Residue replacements in a minibinder against a Pedobacter single-stranded DNA-binding protein

The target was the single-stranded DNA-binding protein from Pedobacter.

Target sequence: MKNSKNSLQLVGFAGSDPKIFNLESGKRMAKLSIAVNDSYRDSEGKSKTHWFDLIFWNNKMSLVEDIVKKGTKFSIKGSLTTQTFTDKDQKTVTKTAIVVNHLEIVSPEQEEE

Starting binder sequence: SMMVEAAKKARERVLQTAKDAAQAKKDGEAVLDQFLDIIEEMIEEAEEDEEELEELEEMRNQIIAMLFNFLEYFDNQ

Backbone model:
Amino acid sequence: MKNSKNSLQLVGFAGSDPKIFNLESGKRMAKLSIAVNDSYRDSEGKSKTHWFDLIFWNNKMSLVEDIVKKGTKFSIKGSLTTQTFTDKDQKTVTKTAIVVNHLEIVSPEQEEE
Amino acid sequence: SMMVEAAKKARERVLQTAKDAAQAKKDGEAVLDQFLDIIEEMIEEAEEDEEELEELEEMRNQIIAMLFNFLEYFDNQ
Repeated sequence: MKNSKNSLQLVGFAGSDPKIFNLESGKRMAKLSIAVNDSYRDSEGKSKTHWFDLIFWNNKMSLVEDIVKKGTKFSIKGSLTTQTFTDKDQKTVTKTAIVVNHLEIVSPEQEEE
Repeated sequence: SMMVEAAKKARERVLQTAKDAAQAKKDGEAVLDQFLDIIEEMIEEAEEDEEELEELEEMRNQIIAMLFNFLEYFDNQ
């Protein structure tokens, strides 16, 4: 299924081991942070790292659980989503996350997207 | 003493509140989980309508994120 309005690809590194949530139904969800480095370097040779939260639902988490750990380089394809809610302090909060549809491990020798 | 008895009653209230919260977690999880089942079945049945499929996929992703935020909230309690 292709969503032409909301599709993205990222390549980066796992910031931690995946966090697993087990539902009463037996279904599972994983959360993983990806660190994505800018290609641009400033005048001091530094680049910015962007951190995004990835969500893997049920059948998509088998690759994550078995082979992704802190420091693993990987590529994902997925969609952005936002959630707006009111926190304990009655403040409106908006969180952005990525729901992952596809994941591949990236070897150091590969030149890919 | 009266202070010890008051502490025991406060502990009982805390334990009951924890039980109520655990049940609310299970109920909310089940509702979102069932909603995902329904949406995924609708996606399977909407094979040729790309606009409907796009809408269903967007809804599915929103519910997945709602479920994630719900589960993370209770995990951090």

All structures and binding outcomes described here were computed, and none was measured.

The starting binder served as the reference for a mutant carrying D33E and E40Y, both in helix 2. D33 lay against target L23 and K27, with a hydrogen bond to S25 and a salt bridge to K27, while E40 hydrogen-bonded to target W57. The replacements reduced predicted affinity and were discarded. E33 kept both polar links but fitted less closely against K27, and Y40 rested on W57 without the hydrogen bond. Either loss could have been responsible.

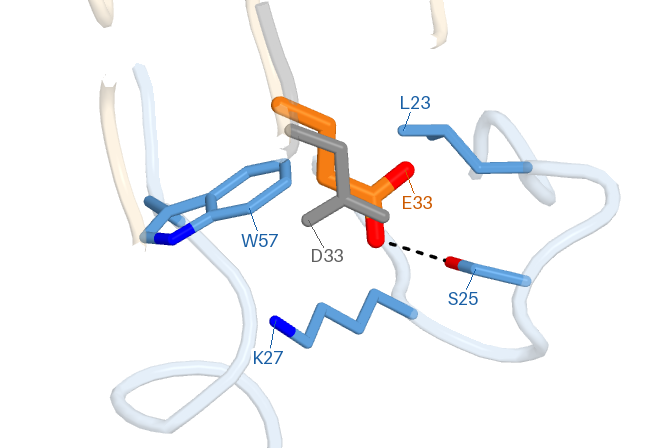
D33E near target L23, S25, K27 and W57, with the old side chain gray, the new one orange and target residues blue. Throughout, dashed lines are the polar contacts of just the one model drawn; the text counts only contacts that most of the models share.

The next mutant combined K26R, E72Y and D75I. K26 grazed target E24, while E72 and D75, in helix 3, formed salt bridges with target K31 and K19, respectively. For this mutant, predicted affinity declined, and the reference stood. R26 settled against E24, but Y72 only brushed target F21 and K31, and I75 touched F21 alone. Removing the acidic partners of two lysines was the likely cost.

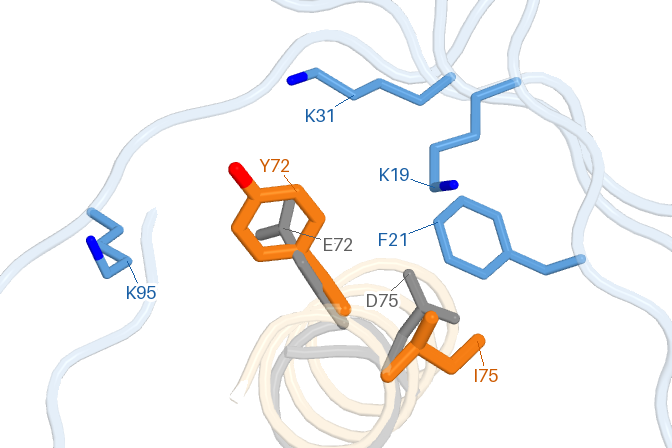
E72Y and D75I with target K19, F21, K31 and K95.

E57Q and Y73W altered helix 3, where E57 touched target M1 and Y73 had no lasting contact. The mutant brought neither gain nor loss in modelled binding and was set aside. Neither new residue engaged the target steadily, suggesting that the contact with M1 mattered little.

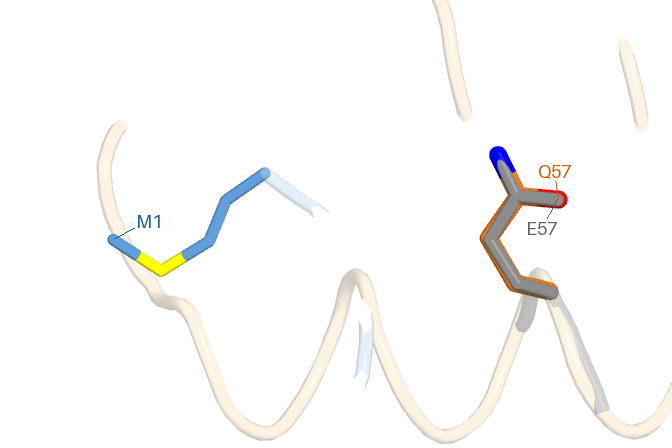
E57Q beside target M1.

E12D, R60K and D75E each conserved charge. E12, in helix 1, was clear of the target, R60 skimmed target V99 and N101, and D75 met target K19 and F21. The computed hold was neither tighter nor looser, so the reference remained. D12 stayed clear, K60 grazed target W57, and E75 preserved the K19 salt bridge, which could apparently be made by either acid.

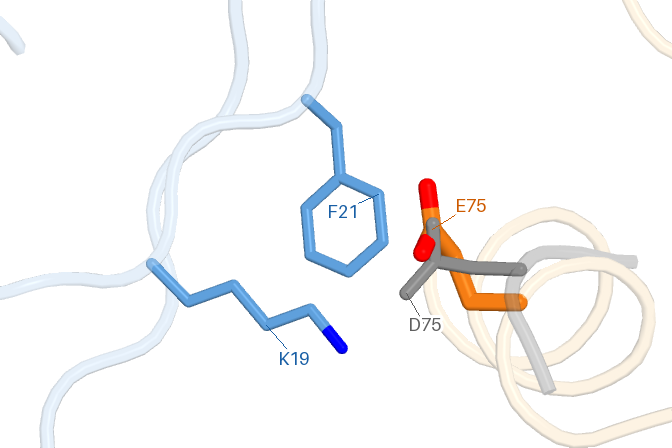
D75E with target K19 and F21.

E29Y and I64L were tested together. E29 touched target L23 and hydrogen-bonded to the backbone of E24, while I64 sat against target W57 and V99. The pair sharply reduced predicted affinity and was rejected. Y29 lost the backbone bond. L64 additionally reached target M29, but binder E40 lost its hydrogen bond to W57 and binder L67 its contact with that ring. Even an isomer of isoleucine may have disturbed the fit, although its effect could not be separated from that of Y29.

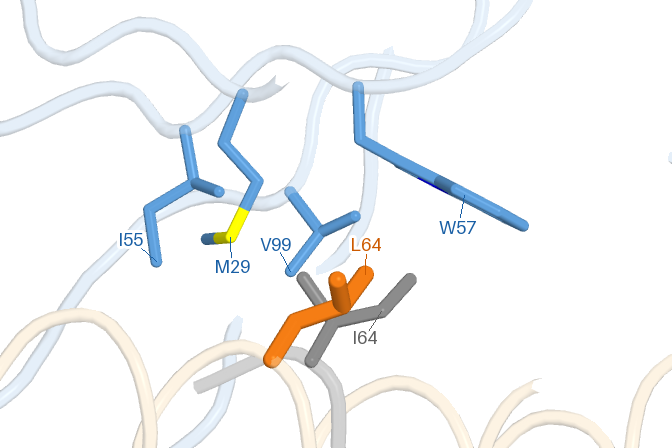
I64L among target M29, I55, W57 and V99.

L53I and L67F both fell in helix 3. L53 just reached target M1, whereas L67 nestled against target M29 and W57. Predicted affinity declined steeply, and neither replacement was kept. I53 made no steady contact, and F67 exchanged W57 for target L23. The hydrogen bonds from binder E29 and E40 also disappeared, suggesting that the larger ring crowded the interface.

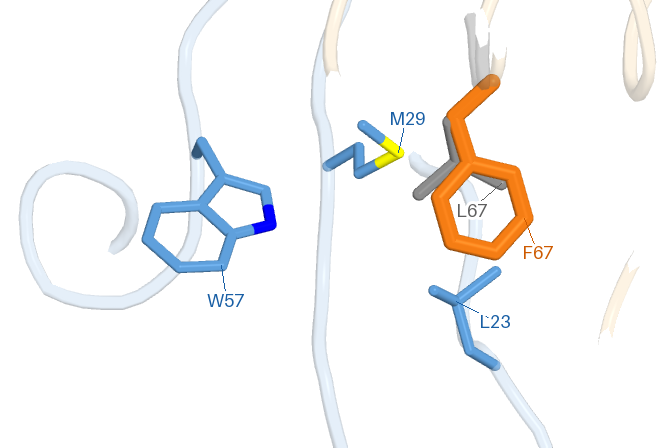
L67F with target L23, M29 and W57.

Another mutant paired T17N, at a position without target contacts, with L53E, at the leucine that grazed target M1. It showed no real gain or loss in computed binding, leaving the reference unchanged. Neither new side chain held any contact, so both positions seemed peripheral.

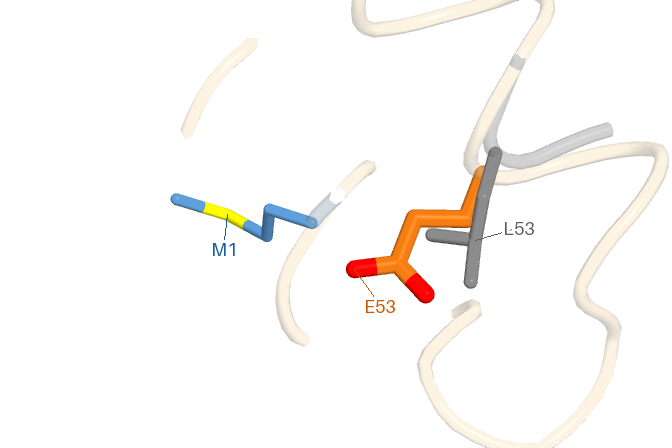
L53E near target M1.

F68A was combined with F70L and Q77D. Of the original residues, only F68 engaged the target, lying across F21, M29, K31 and I55. The predicted hold was about the same, and the mutant was not adopted. A68 still touched all but F21, and the other two positions remained free. The site apparently did not require an aromatic ring.

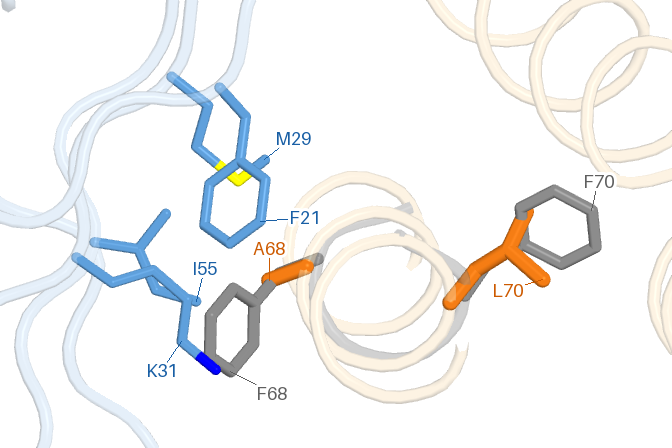
F68A and F70L, shown with target F21, M29, K31 and I55.

N61D and N69F replaced two asparagines in helix 3. N61 rested on target V99, and N69 made glancing contact with target Q83 and K95. The replacements enhanced predicted affinity, and this mutant became the reference. D61 added a hydrogen bond to target S79, while F69 spread over target Q83, F85, K95 and A97. The ring probably buried strand surface that the small amide had left open, though neither replacement was tested alone.

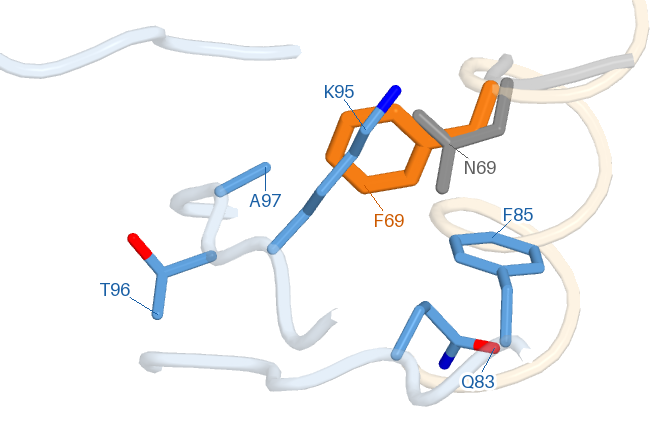
N69F with target Q83, F85, K95, T96 and A97.

D33E was then combined with E54D and L71N. D33 linked to target L23, S25 and K27, E54 touched target N3, and L71 lay on target F21. Predicted affinity fell markedly, and the mutant was dropped. D54 hydrogen-bonded to target S4, but E33 lost the K27 salt bridge and N71 left F21. Binder E29 and D75 also lost their polar links. A polar amide was plausibly a poor partner for the F21 ring.

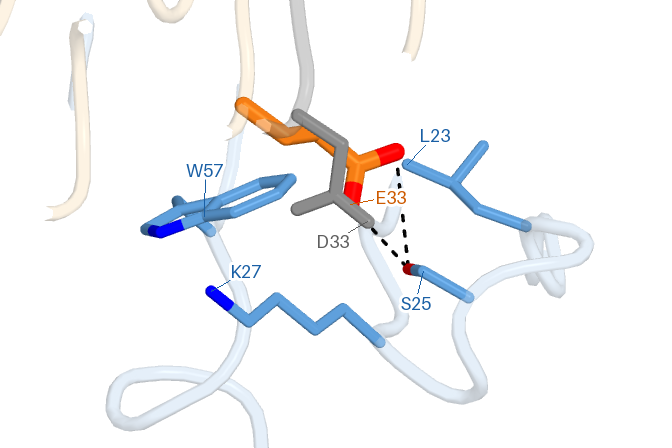
D33E beside target L23, S25, K27 and W57.

K26V and E29V changed the part of helix 2 facing a target loop, where K26 brushed E24 and E29 contacted L23 and the E24 backbone. This mutant was predicted to bind worse and was discarded. Neither valine held a contact, and binder D61 lost its bond to target S79. Like tyrosine earlier, valine at 29 failed to make the backbone hydrogen bond, which pointed to a role for the glutamate.

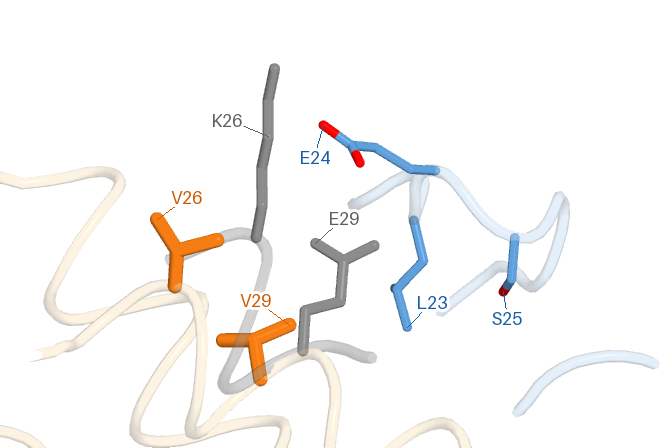
E29V and K26V with target L23, E24 and S25.

K8R, at a helix 1 position clear of the target, accompanied D33V, at the aspartate bonded to target S25 and K27. The modelled hold neither tightened nor loosened, and the reference stayed. R8 made no steady contact, and V33 merely leaned on K27. The polar links at 33 thus seemed dispensable, perhaps because binder D37 also paired with K27.

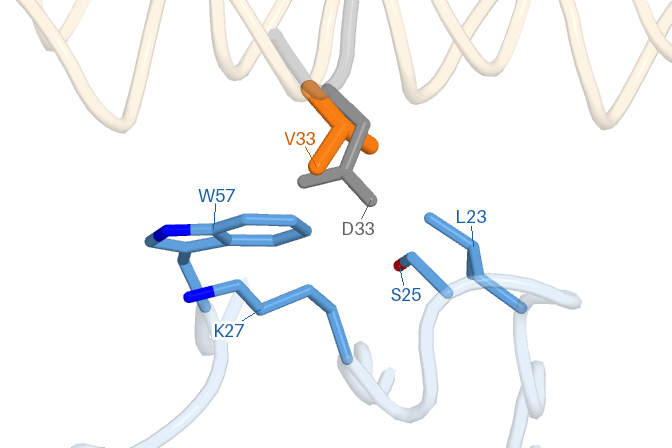
D33V with target L23, S25, K27 and W57.

K8R appeared again with A18S and E58D. K8 and the loop residue A18 had no target partners, while E58 hydrogen-bonded to target N3. The replacements raised predicted affinity, and all three entered the reference. R8 grazed target Q83 and T84, S18 remained free, and D58 brushed target N6. More telling were new contacts elsewhere in helix 1: binder R11 and L15 met target F85, and binder Q16 bonded to the backbone of target D87. This added surface probably helped, but no single replacement could be credited.

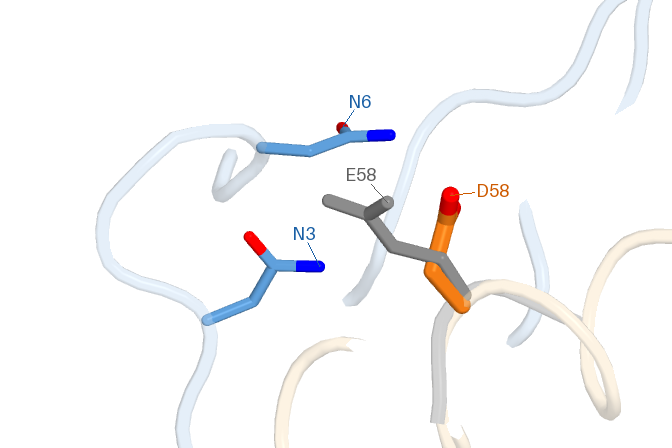
E58D near target N3 and N6.

L67P, F69R and L71V all lay in helix 3. L67 touched target W57, F69 covered target Q83 and K95 through A97, and L71 touched target F21. Predicted affinity dropped greatly, and the mutant was rejected. The binder shifted position, and none of the new residues kept a steady contact. Proline tends to break helices, and the simultaneous loss of three hydrophobic contacts probably compounded the damage.

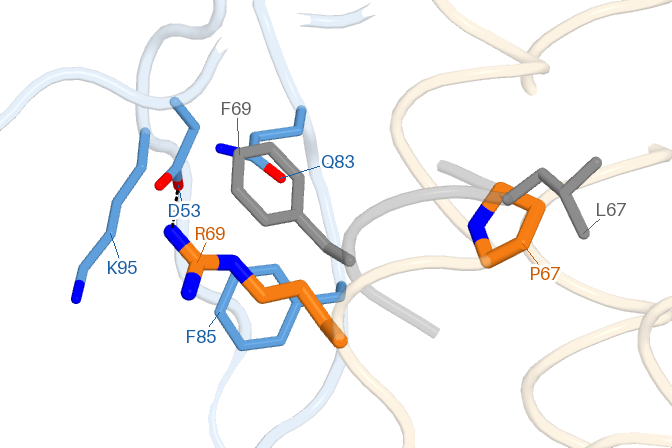
F69R and L67P with target D53, Q83, F85 and K95, the old binder overlaid on the new pose.

The next mutant carried D61S, M66F and Y73L. D61 contacted target S79 and V99, M66 skimmed target Q83, and Y73 now lay against target F85 and D87. Modelled binding was worse, so the reference was retained. S61 lost the S79 bond, and L73 lost contact altogether. F66 reached Q83 and F85, but binder R11, L15 and Q16 let go of the target, suggesting that the new ring may have displaced helix 1.

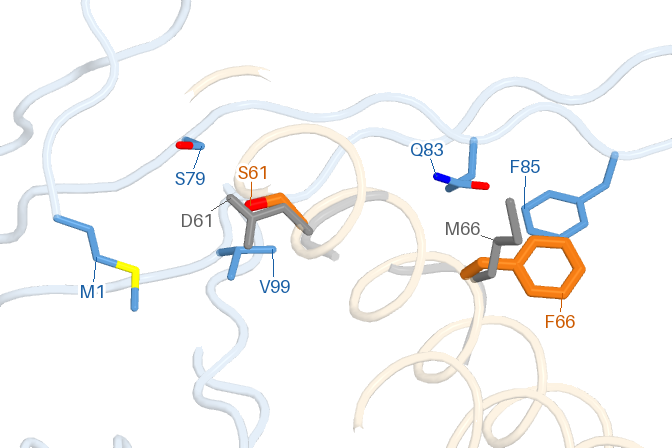
D61S and M66F with target M1, S79, Q83, F85 and V99.

R11F, Q62L and F68I followed. R11 rested on target F85, Q62 grazed target T81 and Q83, and F68 spanned target F21, M29, K31 and I55. The predicted hold was looser, and none was carried forward. F11 and I68 kept their partners, and L62 drew closer to T81 and Q83. Binder Q16 and D61 lost hydrogen bonds and binder L36 left target W57, but with contacts also gained, the cause was unclear.

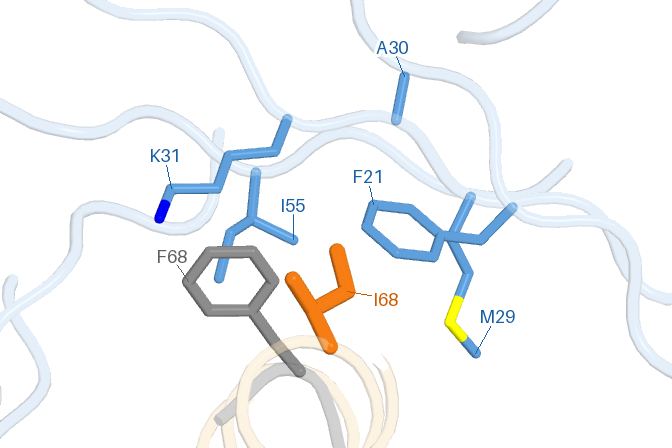
F68I among target F21, M29, A30, K31 and I55.

E12D was paired with F68L. E12 lightly touched target T86, and F68 occupied the patch formed by target F21, M29, K31 and I55. The replacements enhanced predicted affinity, and both were kept. D12 made no steady contact, L68 retained all the ring's partners, and binder E72 moved against K31, although binder D61 lost its bond to S79. Since E12D had appeared in a neutral mutant, a better fit by leucine was the likelier explanation, but the contacts did not establish it.

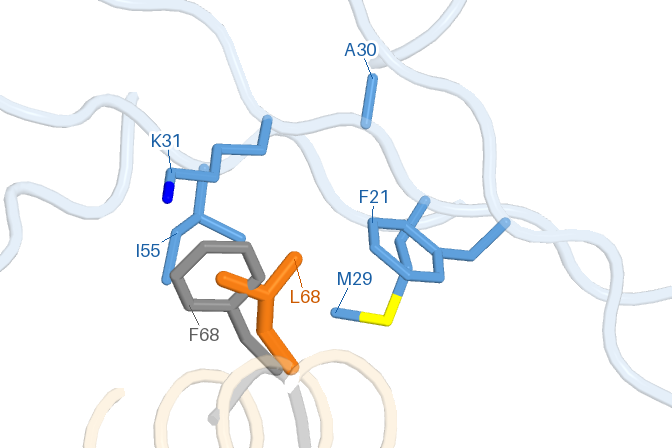
F68L among target F21, M29, A30, K31 and I55.

This mutant was the best overall, carrying K8R, E12D, A18S, E58D, N61D, F68L and N69F. It was predicted to bind far better than the starting design, with a confidently modelled interface.

Final binder sequence: SMMVEAARKARDRVLQTSKDAAQAKKDGEAVLDQFLDIIEEMIEEAEEDEEELEELEDMRDQIIAMLLFFLEYFDNQ

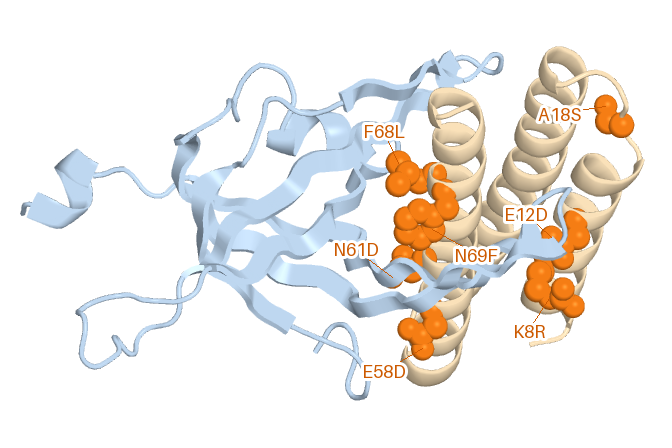
The final complex, with the target pale blue, the binder pale orange and side chains that differ from the start as orange spheres.

For this target, the predictions favored a hydrophobic face on binder helix 3, with I64 and L67 against target W57, L68 over target M29 and I55, L71 against target F21, and F69 over target Q83, K95 and A97. Binder R11, L15 and Y73 extended the interface around target F85. Acids were favored at the margins, with binder E29 at the backbone of target E24, E40 at target W57, and D37, E72 and an acid at 75 facing the target's lysines. Binder position 33 tolerated valine, and position 68 needed no ring. The features to avoid, all seen in mutants with several replacements, were proline or phenylalanine at 67, a smaller or polar residue at 71, and nonpolar or aromatic residues in place of the acids at 29, 40, 72 and 75.